User: The target is a cupin from Haloferax, possibly a single domain of it: MSDSRPEPVVKRGGDIDYEAVGAAEGMSKGVLVSDADGAPNFAIRRFVLDAGASVPKHTNEVEHEQHVLSGRYVVGIEDEEYEVEAGDSIFIPAGTVHWYRNESSEEGSFLCAVPNGDDTIQVVDDE

The starting binder is a nanobody: QVQLQESGGGLVQAGGSLRLSCTASGRTSVIYSMGWFRQAPGKDREFVAAIVLSDGRSDNAGSVKGRFTISRDNAKNTVYLQMNSLKPEDTAVYYCAADNDSLLREWVWYNYWGQGTQVTVSS

Modelled complex:
Amino acid sequence: MSDSRPEPVVKRGGDIDYEAVGAAEGMSKGVLVSDADGAPNFAIRRFVLDAGASVPKHTNEVEHEQHVLSGRYVVGIEDEEYEVEAGDSIFIPAGTVHWYRNESSEEGSFLCAVPNGDDTIQVVDDE
Amino acid sequence: QVQLQESGGGLVQAGGSLRLSCTASGRTSVIYSMGWFRQAPGKDREFVAAIVLSDGRSDNAGSVKGRFTISRDNAKNTVYLQMNSLKPEDTAVYYCAADNDSLLREWVWYNYWGQGTQVTVSS
Repeated sequence: MSDSRPEPVVKRGGDIDYEAVGAAEGMSKGVLVSDADGAPNFAIRRFVLDAGASVPKHTNEVEHEQHVLSGRYVVGIEDEEYEVEAGDSIFIPAGTVHWYRNESSEEGSFLCAVPNGDDTIQVVDDE
Repeated sequence: QVQLQESGGGLVQAGGSLRLSCTASGRTSVIYSMGWFRQAPGKDREFVAAIVLSDGRSDNAGSVKGRFTISRDNAKNTVYLQMNSLKPEDTAVYYCAADNDSLLREWVWYNYWGQGTQVTVSS
């Protein structure tokens, strides 16, 4: 076997620690798998939106791929608003302004896949 | 449950250097990475640099690469930002941030924030 392969891991859902997201009202983040587990390319996180939660408008340098696990809430993407519910998937391109609001009385949650934050140097040849 | 305290900001001439420090206290076992963001008036917080505490892997914004170096001293629960060759464009409030995840460039997802320290670079 190659020594370059990371070791497989199974993490139990009950062992995931959730921490509040400082910029948001009523959002917490659990890191499901990441480079802390040896995953080299991206992380999977679960976000929880309490009833009444809100996340302010922001942009990200990298794309976000999301899948709604529970609840019903609003995602704003640029000038559009989308009501999403369990089973929906969302692609947010890099640099795109977005926000979240859970106006329902029930908790919402989603998975988010995001590339690791490695500093990637893009070499530009002569033109 | 985590407190971050920055120090080392100030006024410096263009071309000069400053070293920022950020010390974490409280429930520090939840912290996987720490980093620096900066915010100029009227702008969002901009990623500057971050470091994974366990192994020292780091990431720098392109605008500061080669000029700024992030480092850690785990015995002191402290990270440092060495800022060399400072330019007026580096003028901002510099915020320390800490997170339970890896090297995030996106300020909105960080768990904990310091109060910020002013860096002013005069020409």

Where do they meet?

Advisor: Numbering sequentially along each chain, the binder's CDR3 lies across target Lys29, Arg45 and the loops around Gly22 and His58. CDR1 reaches target Glu19 and Asp35, and CDR2 also meets Asp35. Every structure and outcome here is computed, and nothing is measured.

User: The first trial changes binder Arg27 to Lys and Asp101 to Asn. What happens?

Advisor: Arg27 forms a salt bridge with target Glu19. Asp101 forms one with target Arg45, rests against Val31 and sits near the like charge of Asp35. The variant scores far below the start and has no reliable pose. Neutralizing Asp101 may remove a useful attraction, but Lys27 could also be responsible.

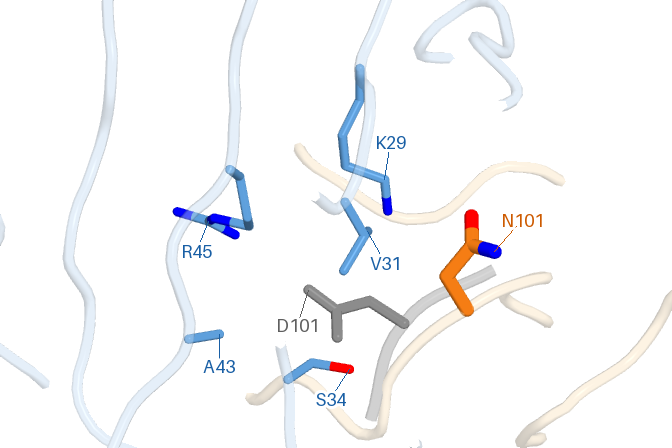
Asp101 to Asn near target Lys29, Val31 and Arg45, with the old side chain gray, the new one orange and target residues blue. Throughout, dashed lines are the polar contacts of just the one model drawn; the text counts only contacts that most of the models share.

User: What about Asp99 to Glu with Leu104 to Asp?

Advisor: Asp99 pairs with target Lys29, while Leu104 only grazes Lys29 and Arg45. The calculation strongly disfavors this pair, and its placement is uncertain. Glu keeps the charge but may be too long, or the new acid may crowd an already acidic CDR3.

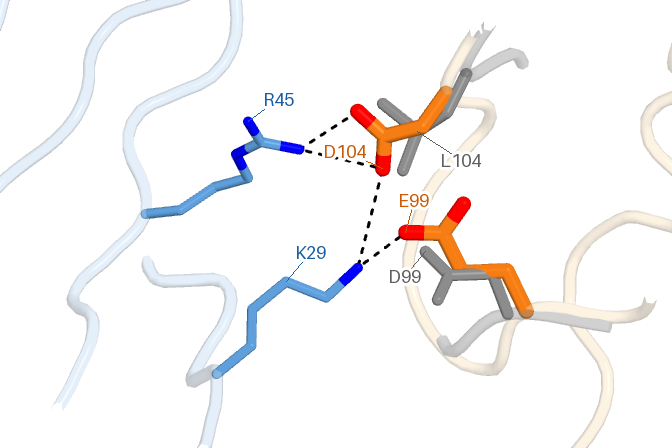
Leu104 to Asp and Asp99 to Glu beside target Lys29 and Arg45.

User: And Arg57 to Leu with Asp101 to Pro?

Advisor: Arg57 lies against target Asp35 in a salt bridge, and Asp101 bridges to target Arg45. The result is far inferior by the score, with no dependable model of the complex. Neither replacement can form a salt bridge, and proline may also distort the loop.

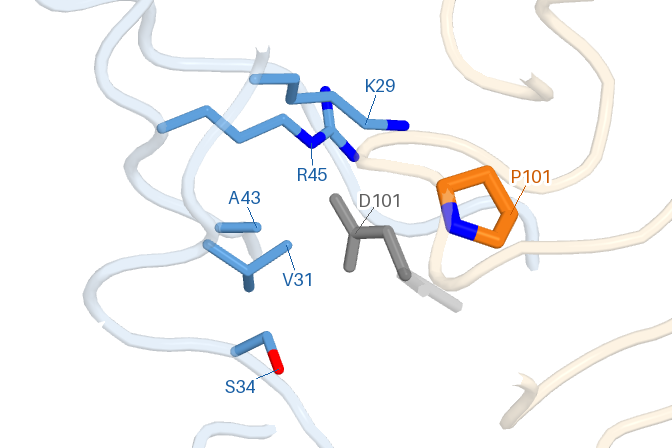
Asp101 to Pro, laid onto the earlier design's pose, near target Lys29, Val31 and Arg45.

User: How do Asp99 to Thr and Glu106 to Asn fare?

Advisor: Asp99 is the partner of target Lys29. Glu106 contacts target Asn60 and His64, hydrogen bonding to the latter. This variant scores below the start. Its pose is unresolved, so the cost could come from branched Thr fitting poorly or from the lost charge at 106.

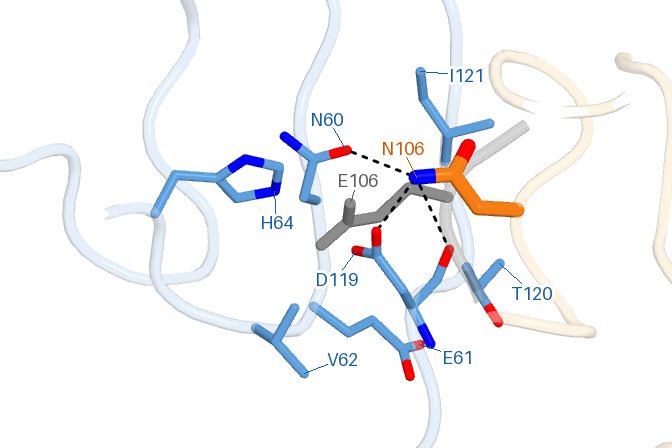
Glu106 to Asn near target Asn60, Glu61 and His64.

User: What does Asp99 to Lys do alone?

Advisor: It reverses the charge of the residue paired with target Lys29, and is predicted to impair binding severely. No trustworthy pose emerges, but repulsion between the two lysines is a plausible cause.

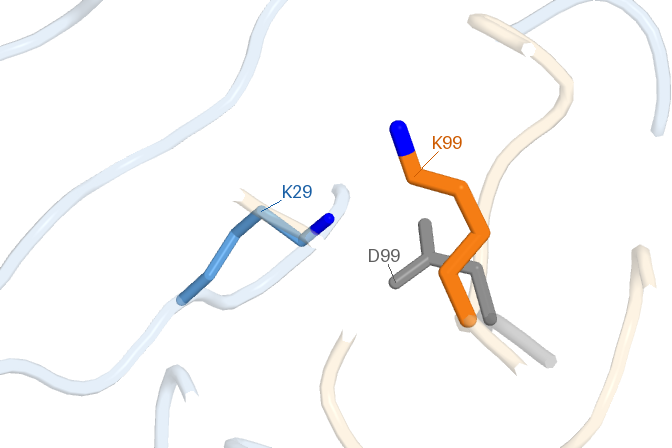
Asp99 to Lys beside target Lys29.

User: Suppose Glu106 goes to Tyr and Asn111 to Arg?

Advisor: Glu106 hydrogen bonds to target His64, and Asn111 to the backbone of target Ala20. The pair scores far below the start and cannot be placed with confidence. Both new side chains are bulkier, and either might overfill its space.

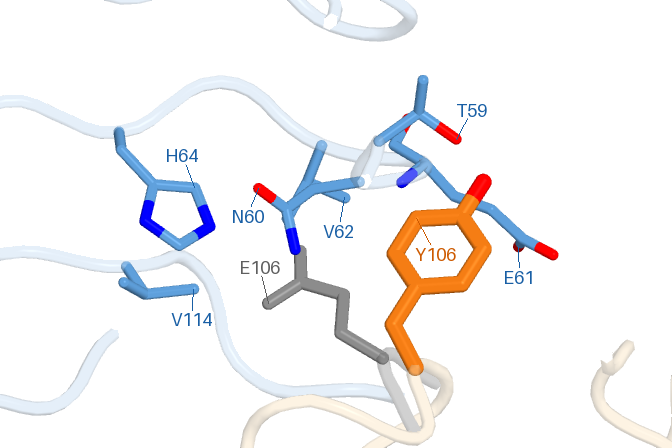
Glu106 to Tyr, laid onto the earlier design's pose, near target Asn60, Glu61 and His64.

User: What about Tyr112 to Arg?

Advisor: Tyr112 hydrogen bonds to target Glu19. The calculation disfavors the change and leaves the pose in doubt. Although Arg could in principle pair with Glu19, the aromatic ring may matter for positioning the bond or supporting the base of CDR3.

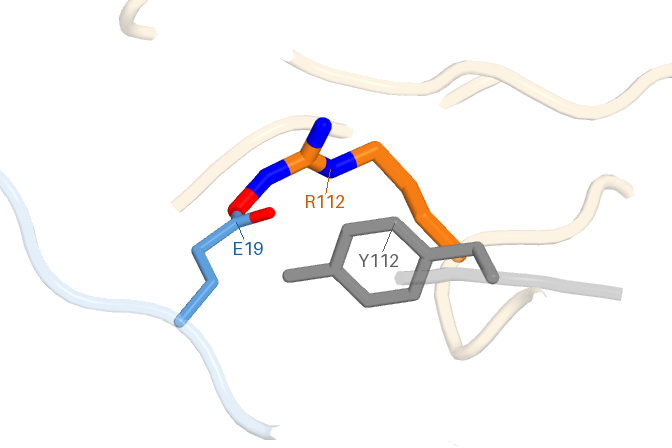
Tyr112 to Arg beside target Glu19.

User: And Glu106 to Arg with Tyr112 to Leu?

Advisor: The original residues hydrogen bond to target His64 and Glu19, respectively. Replacing them is predicted to impair binding greatly, and gives no credible pose. Leu lacks both ring and hydroxyl, while Arg106 brings positive charge toward a site that includes target Arg45. Either could be costly.

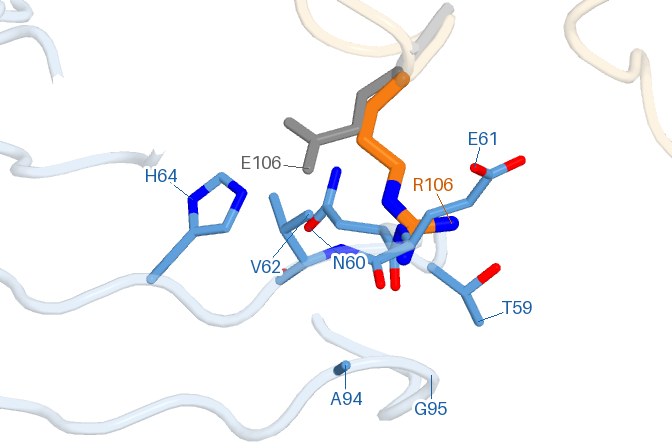
Glu106 to Arg, laid onto the earlier design's pose, near target Asn60, Glu61 and His64.

User: How about Asp59 to Asn with Asn111 to Val?

Advisor: Asp59 touches target Gly117, close to the like charge of Asp119, and Asn111 bonds to the target's Ala20 backbone. By the score, the variant is far inferior, and its position is unclear. Any relief of repulsion at 59 may be outweighed by Val's lack of a hydrogen-bonding side chain.

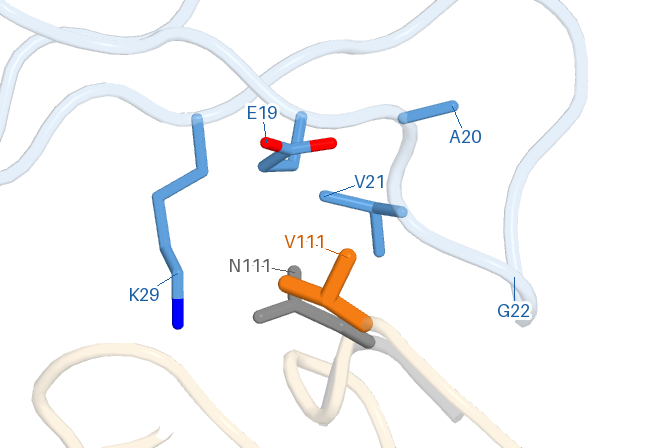
Asn111 to Val near target Glu19, Ala20 and Gly22.

User: What if Tyr32 to Leu accompanies Asp99 to Lys?

Advisor: Tyr32 rests on target Asp35 and Ala36 and hydrogen bonds to both, while Asp99 pairs with target Lys29. This scores far below the start, without a settled pose. Lys99 alone already carries a large penalty, so the trial says little about Leu32.

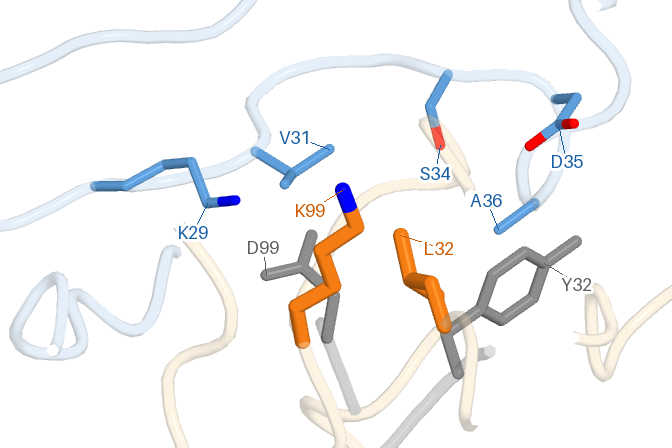
Tyr32 to Leu and Asp99 to Lys near target Lys29, Asp35 and Ala36.

User: What comes of Glu106 to Thr with Tyr110 to Phe?

Advisor: Glu106 meets target Asn60 and His64, and Tyr110 makes a backbone-to-backbone hydrogen bond with target Gly22. The variant is inferior by the score, and its contacts cannot be read reliably. Phe can still make a backbone bond, so the lost acid is the likelier cause, though that is untested.

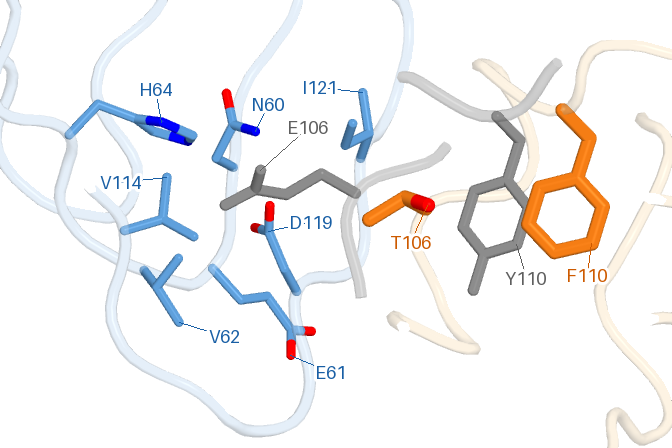
Glu106 to Thr and Tyr110 to Phe, with target Asn60, Glu61 and His64 drawn.

User: And Asn111 to Gln with Tyr112 to Arg?

Advisor: These residues hydrogen bond to the target's Ala20 backbone and to Glu19. The calculation strongly disfavors the pair and finds no convincing pose. The drop exceeds that of Arg112 alone, suggesting that even a slightly longer amide fits poorly at 111.

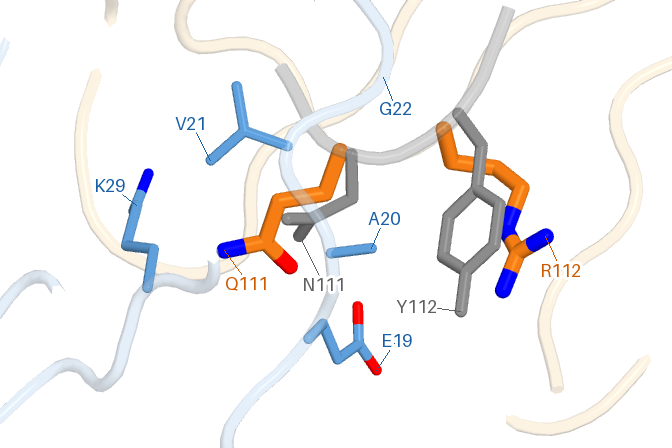
Asn111 to Gln and Tyr112 to Arg near target Glu19 and Ala20.

User: What does Leu103 to Gln do?

Advisor: Leu103 lies against target Gly117, and their backbones share a hydrogen bond. The change is predicted to improve binding greatly, making this the best design so far.

Gln103 instead rests on target Val114 and hydrogen bonds to the Pro115 backbone. Binder Asp101 gains a salt bridge with target Lys29 and binder Asn111 a bond to the target's Glu19 backbone, while binder Glu106 packs less against target His64. Gln probably suits this spot because its carbon stem can cover a hydrophobic side chain while its amide satisfies a backbone group, which Leu's side chain cannot do.

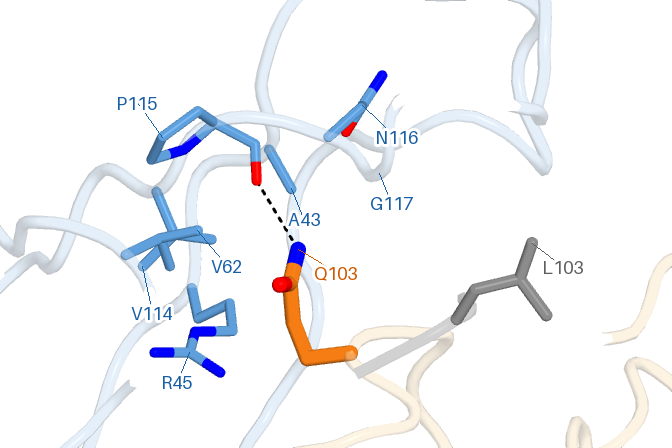
Leu103 to Gln near target Val114, Pro115 and Gly117.

User: With Gln103 kept, what about Asn100 to Ser and Asp101 to Leu?

Advisor: Asn100 touches target Glu19 and hydrogen bonds to target Lys29, including its backbone. Asp101 bridges target Lys29 and Arg45 and contacts Val31. The variant scores far below the best design so far, with no dependable pose. Ser may be too short for those bonds, and Leu offers nothing to two positive charges.

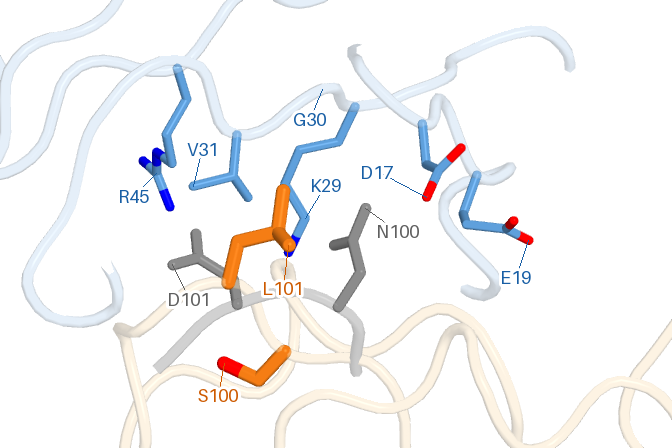
Asp101 to Leu and Asn100 to Ser, laid onto the earlier design's pose, near target Glu19, Lys29 and Arg45.

User: How do Asp99 to Asn and Glu106 to Asp fare?

Advisor: Asp99 pairs with target Lys29. In the Gln103 design, Glu106 bridges to target Arg45, touches Asn60 and hydrogen bonds to His64. The pair is superior by the score, and both changes carry forward.

Asn99 hydrogen bonds to Lys29. Asp106 lies against target Asn60 and Glu61, bonding to Asn60 and the Glu61 backbone despite the nearby like charge. Binder Arg105 loses its salt bridge with target Glu61, and binder Trp109 leaves target Met27 and His58.

Position 99 may need Asp's shape more than its charge, now that Asp101 also pairs with Lys29, and the shorter acid may fit the Asn60 loop better. Neither change can be credited alone.

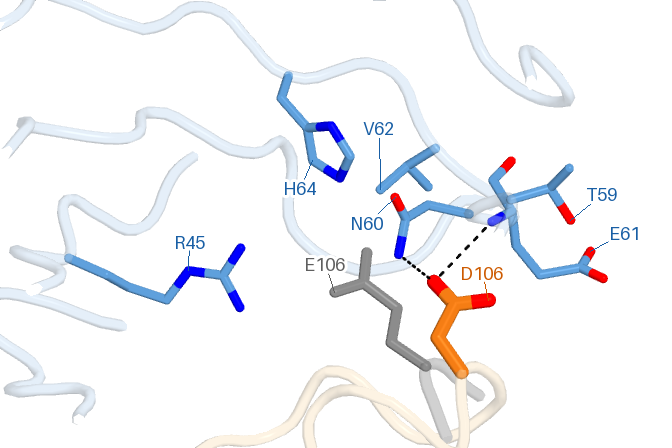
Glu106 to Asp near target Arg45, Asn60, Glu61 and His64.

User: What about Leu104 to Val with Val108 to Ile?

Advisor: Leu104 has no persistent target contact, and Val108 touches target His58. The calculation favors the pair, which becomes the best design so far.

Val104 also makes no lasting contact, but Ile108 spreads across target Val55, Pro56 and His58. Binder Trp107 gains contact with Pro56 and His58, and binder Trp109 with target Arg45. Ile's extra carbon plausibly covers this largely nonpolar patch better, although Val104 could help by shaping the loop.

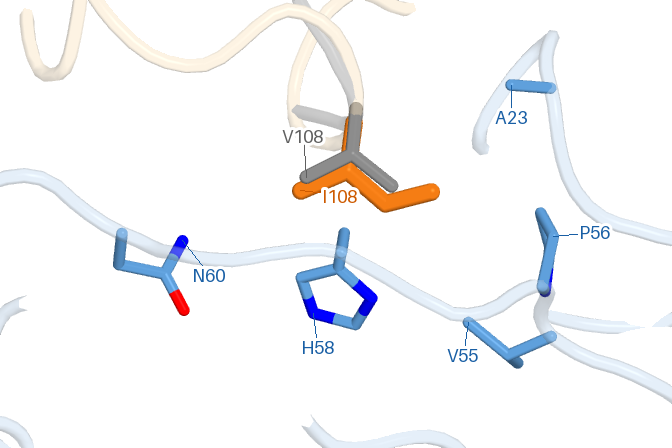
Val108 to Ile near target Val55, Pro56 and His58.

User: And Ser58 to Pro with Asp101 to Asn?

Advisor: Ser58 shares a backbone hydrogen bond with target Gln122, and Asp101 bridges target Lys29 and Arg45. This variant is far inferior by the score to the best design so far.

Pro58 has no stable target contact, while Asn101 hydrogen bonds to Lys29 and touches target Val31. Binder Gln103 gains a bond to target Asn116, binder Arg105 regains its bridge to target Glu61, and binder Asp106 escapes that residue's like charge. These gains apparently cannot offset the lost salt bridges and backbone bond, the latter perhaps because proline has no backbone NH.

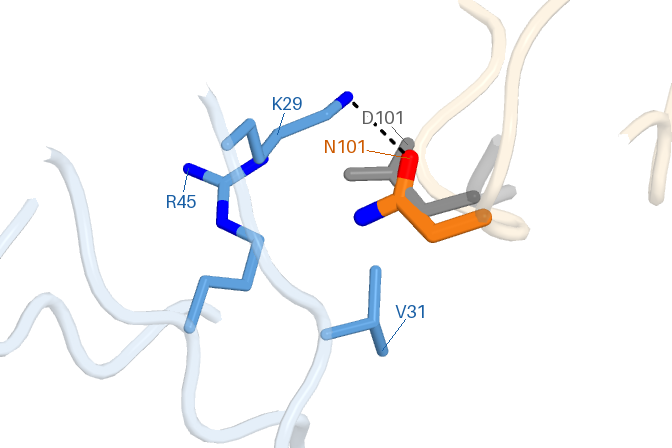
Asp101 to Asn near target Lys29, Val31 and Arg45.

User: Which design is best overall?

Advisor: It carries Asp99 to Asn, Leu103 to Gln, Leu104 to Val, Glu106 to Asp and Val108 to Ile. It scores far above the start, and its interface is predicted with confidence.

Its sequence is: QVQLQESGGGLVQAGGSLRLSCTASGRTSVIYSMGWFRQAPGKDREFVAAIVLSDGRSDNAGSVKGRFTISRDNAKNTVYLQMNSLKPEDTAVYYCAANNDSQVRDWIWYNYWGQGTQVTVSS

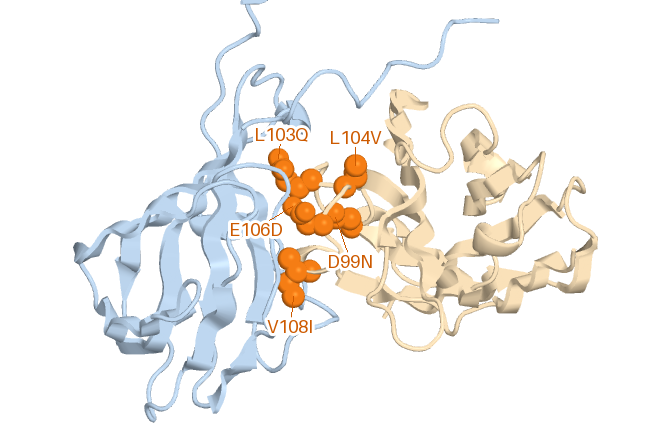
The whole final complex, with the target pale blue, the binder pale orange and side chains that differ from the start as orange spheres.

User: What does this target want from a binder?

Advisor: The predictions favor an interface carried mainly by CDR3. The clearest preference is Gln at binder position 103, reaching target Val114 and the Pro115 backbone. Target Lys29 and Arg45 suit an acid at 101, supported by small amides at 99 and 100. The target's Asn60 loop suits a short acid at 106, and its Val55 to His58 patch suits hydrophobic residues such as Trp107 and Ile108, with Trp109 covering target Phe47 nearby.

Around the edges, the favored design keeps binder Arg27, Asn111 and Tyr112 at target Glu19, binder Tyr32 and Arg57 at target Asp35, and the backbone bond from binder Ser58 to target Gln122.

The predictions argue most directly against Lys at 99 and Arg at 112. Removing the acid at 101 or 106, replacing Asn111 and putting Pro at 58 are also disfavored, though that evidence comes only from paired changes.